Mutational analysis of a nanobody against a Hydrogenophaga antitoxin

The target is an MbcA/ParS/Xre antitoxin family protein from Hydrogenophaga sp., possibly a single domain of it.

Target sequence: MPEYWTNARPCQHDVEQMAADTFETEQDAAEWLSRPHPMLNHETPLQMAQTEAGAQRVKALLVATKYGGVI

Starting nanobody (VHH): QVQLVESGGGSAQPGGSLRLSCAVSGSTDYIVLAGWFRQAPGKQRELVARIDSILRKINYADSVKGRFTISRDNGWNTVYLQSNSLKPEDSAVYYCNVNALSRTSPEIYNYWGQGTQVTVSS

Predicted starting complex, target first:
């Protein structure tokens, strides 16, 4: 079901959509999604999003930058 | 757990400068956002300056643009606020704020320092 179907990574799609909604341009979102990050154990957000747990870590970063720090 | 300790506050004359420091310790969590807020008596706490490591952007309140500069060292051990051309309206308690991603869970934690007083004489 998931891995060999064309829509095998629903959590990756969620991460891609959230990044597109967070960054000002699609190019900036794509760059960030494809760059390794220390807080992701030097993996890319797209690599992390191959699992639900990894996708949740990526989503937490995007939520923080979108909504964090303000009372 | 992250602990934040502010320093560098004090009294200044109008047109003077102060450099605030926020020492960040006690955690291996990854800092996502770091910034400075301030609160004057009878007013709500307001954002002064913030570094966003995801968007790679720095934001300033309009009231401090061109006068204040936020920075940090490479290891996020210290976050600074260089406050130039100080005005009496800048008098407030200044708070360091950090949002950090936990090493062990997909949670972002929000940390505040205890604050440092800045007083600019009128």
């Amino acid at each position: 079901m998931p891995e060999y179907w064309t829509n095998a990574r629903p959590c990756q799609h969620d991460v891609e959509q959230m990044a597109a909604d967070t960054f000002e341009t699609e190019q900036d979102a794509a760059e960030w999604l494809s760059r390794p990050h220390p807080m992701l154990n030097h993996e890319t957000p797209l690599q992390m999003a191959q699992t639900e747990a990894g996708a949740q870590r990526v989503k937490a970063l995007l939520v923080a930058t979108k909504y964090g720090g303000v009372i | 757990q992250v602990q934040l300790v502010e320093s560098g506050g004090g009294s200044a004359q109008p047109g003077g400068s102060l450099r605030l420091s926020c020492a960040v310790s006690g955690s291996t969590d990854y800092i996502v956002l770091a910034g400075w807020f301030r609160q004057a008596p009878g007013k709500q706490r307001e954002l002064v300056a913030r570094i966003d490591s995801i968007l790679r952007k720095i934001n300033y309140a309009d009231s401090v643009k061109g006068r204040f500069t936020i920075s940090r060292d490479n290891g996020w051990n210290t976050v600074y606020l260089q406050s130039n051309s100080l005005k009496p309206e800048d008098s407030a308690v200044y708070y360091c704020n950090v949002n950090a991603l936990s090493r062990t869970s997909p949670e972002i934690y929000n940390y505040w320092g205890q604050g440092t007083q800045v007083t600019v004489s009128s």

The target site combines helical residues, including Trp32, Gln56, Arg57, Ala60, Leu61, Ala64 and Thr65, with loop residues such as Phe23, Pro38, Met39, Gly68 and Gly69. Both chains are numbered sequentially, without an antibody numbering scheme. All structures and outcomes here are computational predictions, and none comes from an assay. Each mutant is made from, and compared with, the best design so far, termed the incumbent.

(1) Applied to the incumbent, initially the starting design, L101F is predicted to disfavor binding. In CDR3, phenylalanine packs against the same target residues as leucine: Met39, Arg57 and Leu61. The contacts do not explain the loss, although a rigid ring may fit here less well than a branched chain.

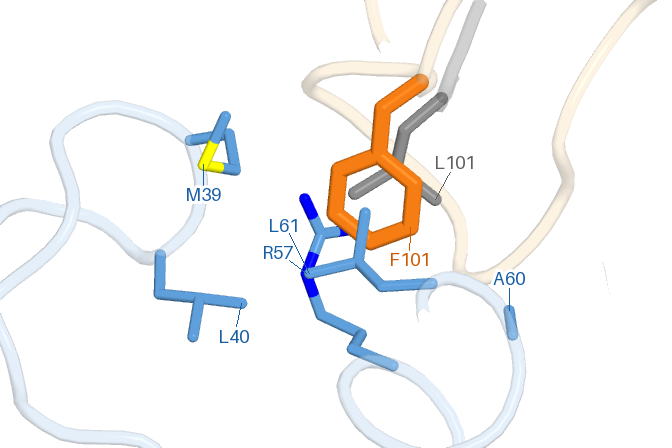
L101F beside target Met39, Arg57 and Leu61, with the old side chain in gray, the new in orange and target residues in blue. In every panel, a dashed line is a polar contact in that particular model; only those that persist from model to model count as bonds in the text.

(2) For D52S with I108R, the prediction is much poorer binding. In the incumbent, CDR2 Asp52 hydrogen-bonds to target Thr65, and CDR3 Ile108 lies against target Ala60 and Ala64. The mutant cannot be placed reliably on the target. Serine may be too short, or arginine too polar for the alanine surface; the effects cannot be separated.

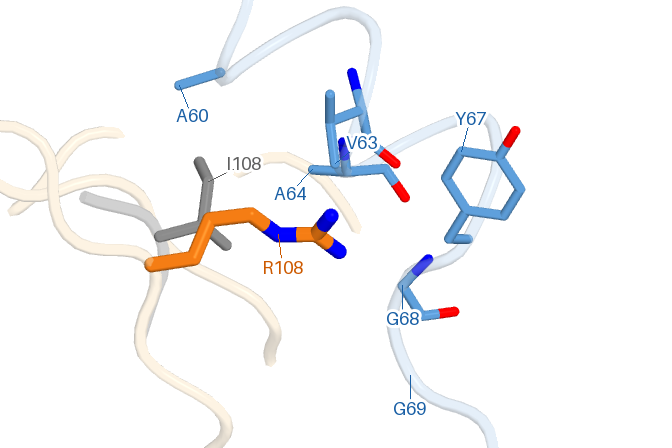
I108R, laid onto the earlier design's pose, near target Ala60, Ala64 and Tyr67.

(3) If we introduce D52Q and L101F, we expect much looser binding. Again no dependable binding mode emerges. Since L101F alone costs less, the further loss probably involves binder position 52, where the longer, neutral glutamine may fail to reproduce the hydrogen bond to target Thr65.

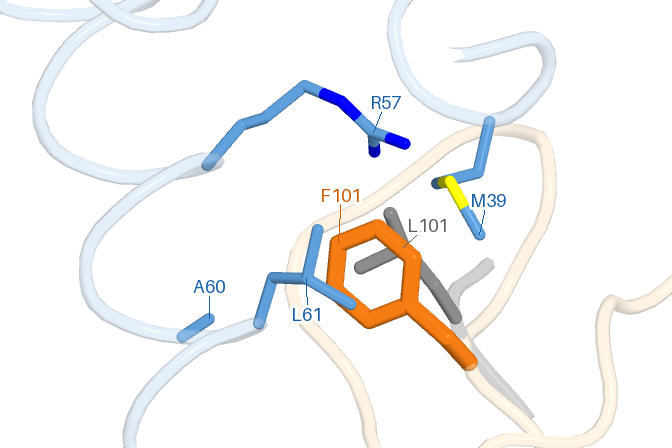
L101F beside target Met39, Ala60 and Leu61.

(4) Should N97I be made, predicted recognition of the target deteriorates sharply. Asn97, at the base of CDR3, only grazes target Gly69, yet the isoleucine mutant has no well-defined placement. So marginal a contact cannot explain this, and the asparagine may instead support the loop's conformation.

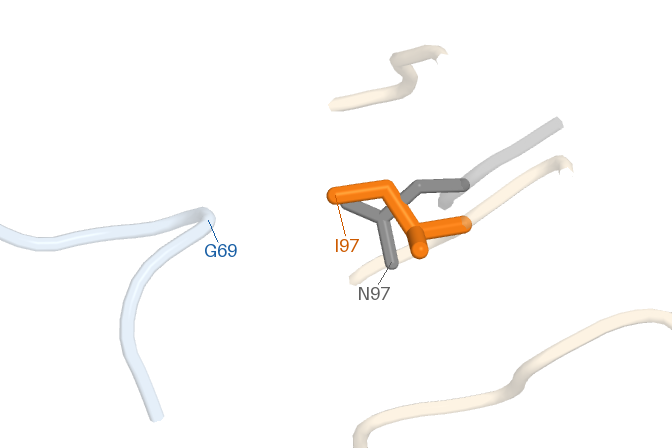
N97I near target Gly69.

(5) With Y30N in place, predicted binding rises markedly, and this mutant becomes the incumbent. Tyr30 in CDR1 packs against target Pro38 and Met39, whereas asparagine only brushes Met39. Three contacts appear elsewhere: binder Asp29 meets Pro38, binder Ile54 reaches Met39, and binder Arg103 forms a backbone hydrogen bond with target Arg57. Removing the ring plausibly lets the loops settle more closely.

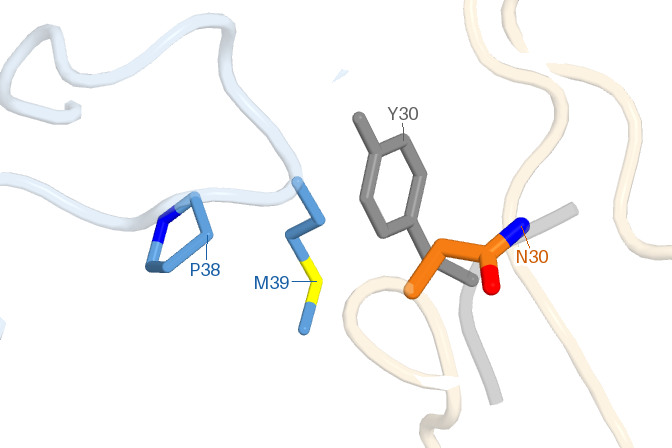
Y30N beside target Pro38 and Met39.

(6) Applied to the new incumbent, L101V with S105G is predicted to disfavor binding strongly. The shorter valine retains target Leu61 but loses Met39, while glycine gives up the backbone hydrogen bond between binder Ser105 and target Arg57, perhaps through added flexibility. New hydrogen bonds to the backbone of target Thr65 and Gly69 do not compensate. Either mutation could be responsible.

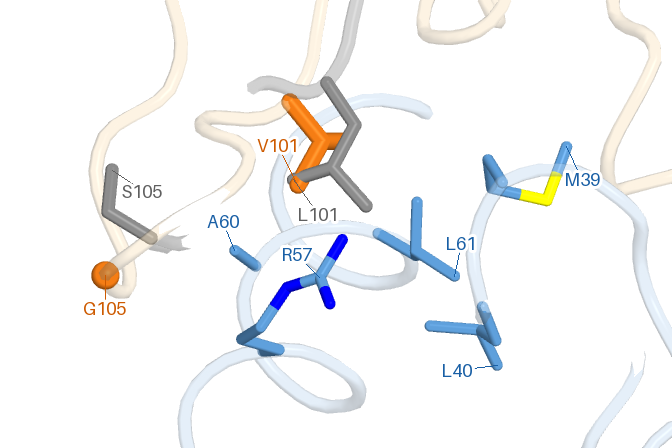
L101V and S105G with target Met39, Arg57 and Leu61.

(7) For K57I, the computed result is much poorer binding. Lys57 in the binder's CDR2 packs against target Glu24 and forms a salt bridge with it; isoleucine makes no lasting contact. The Asp29 and Ile54 contacts with target Pro38 and Met39 also disappear, suggesting that the charge pair helps orient the nanobody.

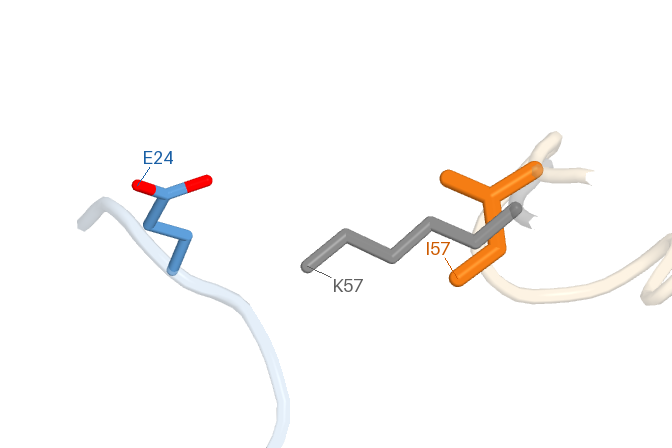
K57I near target Glu24.

(8) If we introduce D29I and R103D, the model gives much looser binding. Binder Ile29 still rests on target Pro38, but binder Asp103 lacks the backbone hydrogen bond to target Arg57, and binder Leu101 parts from target Met39. An acidic residue near an arginine might seem attractive, but no salt bridge forms. Neither mutation is tested alone.

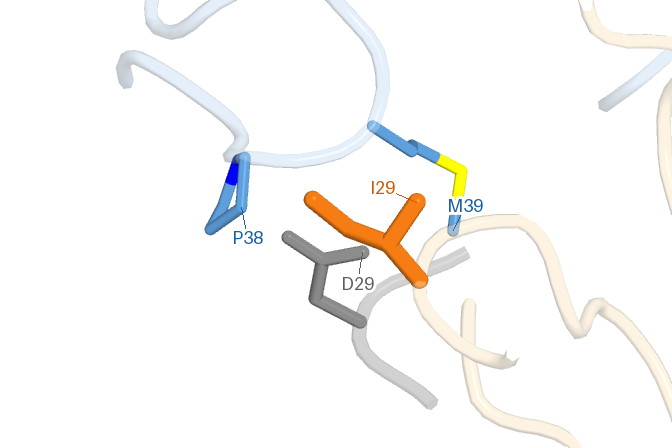
D29I beside target Pro38 and Met39.

(9) Should P106L and I108L be made, recognition is expected to deteriorate. In CDR3, Leu106 adds target Ala60 to the proline's contacts with Gln56 and Arg57, while Leu108 loses Ala60 and keeps Ala64. The nanobody shifts, and its Ile54 gains a backbone hydrogen bond to target Trp32 but leaves Phe23 and Met39. The altered shapes may prevent CDR2 and CDR3 from seating well together.

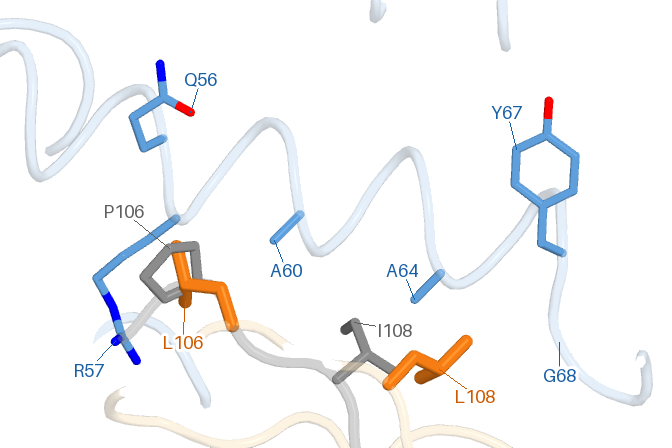
P106L and I108L with target Gln56, Arg57, Ala60 and Ala64.

(10) With N110D in place, predicted binding stays about level, and the incumbent is retained. This CDR3 position makes no persistent target contact as either asparagine or aspartate, which probably explains why the added charge is tolerated.

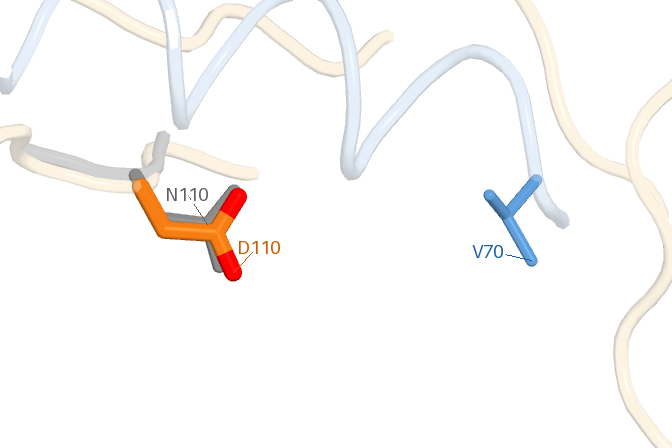
N110D near target Val70.

(11) Applied together, N97Y and I108W strongly disfavor binding in the model. Binder Tyr97 now reaches target Gly69, and binder Trp108 exchanges target Ala60 for Val63 and Gly68 while keeping Ala64. However, binder Asp29, Ile54 and Leu101 lose target Pro38, Phe23 and Met39, respectively. One or both large rings may draw the nanobody away from that side of the site.

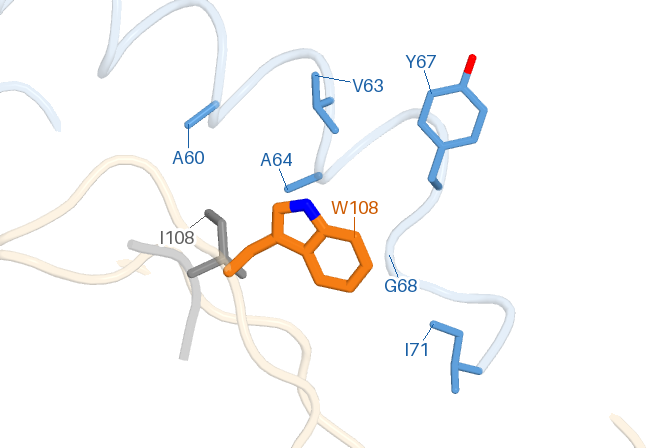
I108W beside target Ala60, Val63, Ala64 and Gly68.

(12) For V32L with T104E, the prediction is much poorer binding. Leucine in CDR1 packs against target Met39 and Leu61, which valine only skims, while glutamate in CDR3 loses the threonine's slight contact with target Arg57. Binder Ile54 loses target Phe23 and Met39, so the leucine may be crowding it, although the glutamate could also contribute.

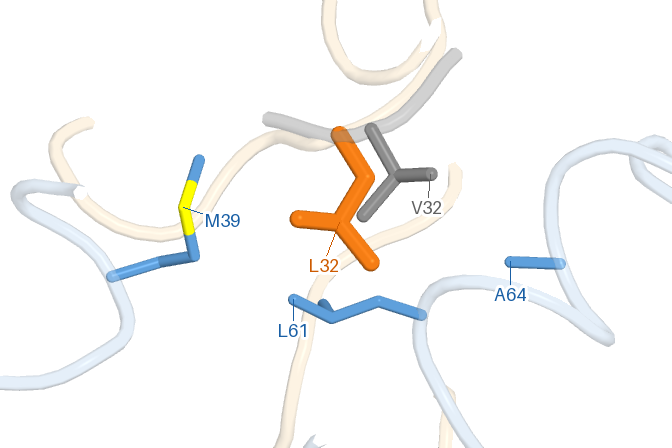
V32L among target Met39, Leu61 and Ala64.

(13) If we introduce L101S, we expect much looser binding. Binder Leu101 covers target Met39 and Leu61, and with serine the model finds no convincing arrangement of the complex. A small polar group presumably cannot replace that hydrophobic packing. Together with L101F, this suggests that both shape and hydrophobicity matter here.

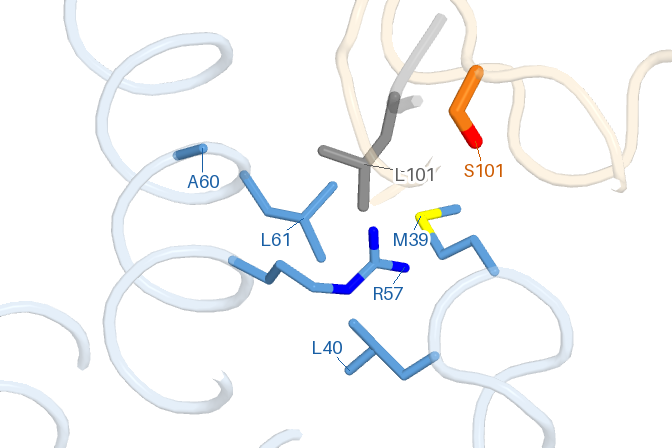
L101S, laid onto the earlier design's pose, near target Met39 and Leu61.

(14) Should S102T be made, computed recognition deteriorates. Both CDR3 residues form the backbone hydrogen bond with target Arg57, but binder Asp29 and Leu101 lose target Pro38 and Met39. The effect therefore appears indirect, perhaps because a side chain larger than serine alters the loop's shape.

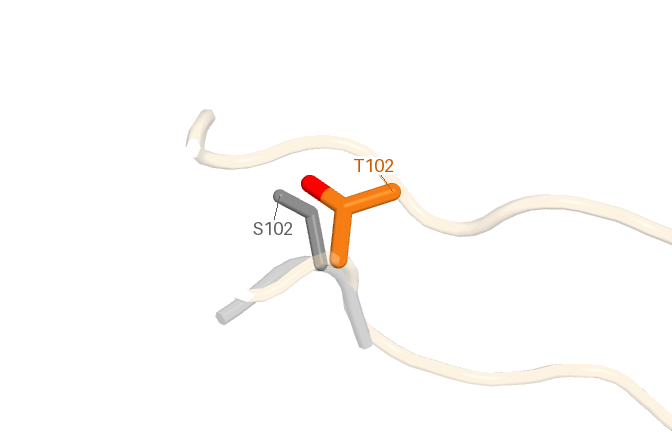
S102T, with no target residue close enough to be drawn.

(15) With S102Y and S105Q in place, predicted binding falls. Both binder positions keep their backbone hydrogen bonds to target Arg57. Binder Val32, Leu33 and framework Phe37 gain packing, but Asp29 loses target Pro38 and Ile54 loses target Phe23 and Met39. Extra bulk at either mutated position may reseat the loops.

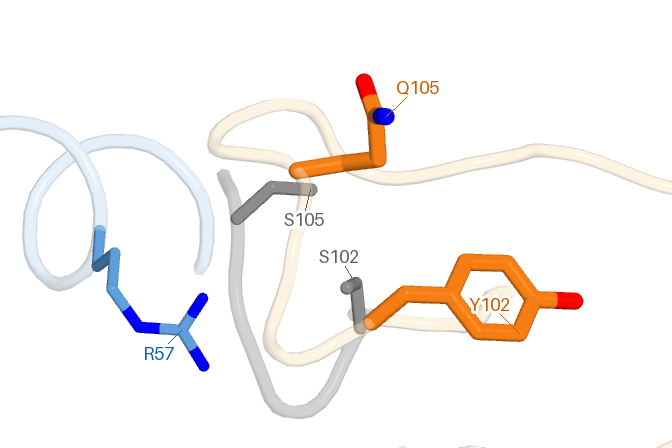
S102Y and S105Q beside target Arg57.

(16) Applied to the incumbent, P106A with N110D is predicted to favor binding, and both mutations are carried forward. Binder Ala106 packs against target Gln56 and Arg57 as proline does, and Asp110 remains clear of the target. Since N110D alone is about neutral, P106A is the likelier cause. The contacts show no reason for the gain, though removing the proline ring may relax CDR3.

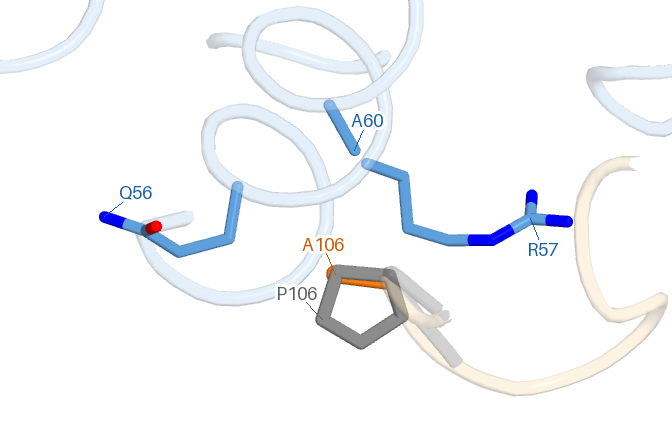
P106A beside target Gln56, Arg57 and Ala60.

The best design overall carries Y30N, P106A and N110D. It is predicted to bind far better than the starting nanobody, with a confidently modelled interface.

Final sequence: QVQLVESGGGSAQPGGSLRLSCAVSGSTDNIVLAGWFRQAPGKQRELVARIDSILRKINYADSVKGRFTISRDNGWNTVYLQSNSLKPEDSAVYYCNVNALSRTSAEIYDYWGQGTQVTVSS

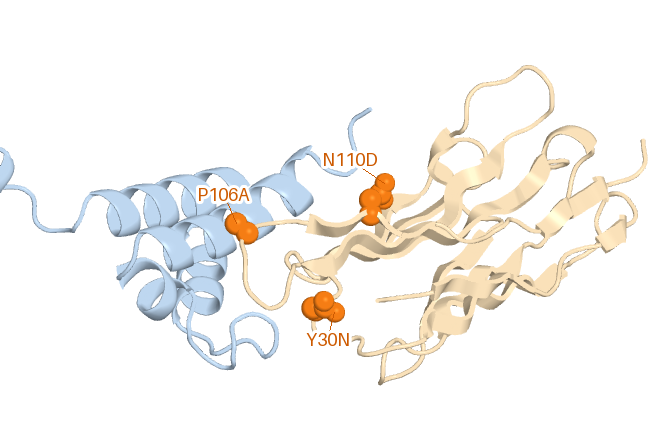
The final complex, with the target in pale blue, the binder in pale orange and side chains that differ from the start as orange spheres.

The predictions favor a binder that covers the target's hydrophobic surface with aliphatic side chains of moderate size. Binder Ile54 spans target Phe23, Trp32, Met39, Leu61 and Thr65; binder Leu101 covers Met39 and Leu61; and binder Ile108 lies on Ala60 and Ala64. Around them, the favored polar arrangement has Asp52 bonded to target Thr65 and backbone hydrogen bonds from Ser102, Arg103 and Ser105 to target Arg57. Asn97 and Lys57 of the binder are also worth keeping, although the salt bridge to target Glu24 is not evident in the final model.

Smaller residues are favored at binder positions 30 and, probably, 106, while position 110 accepts either asparagine or aspartate. The predictions argue against an aromatic or small polar residue at binder position 101, added bulk at 102, and new packing gained at the expense of contacts with target Phe23, Pro38 and Met39.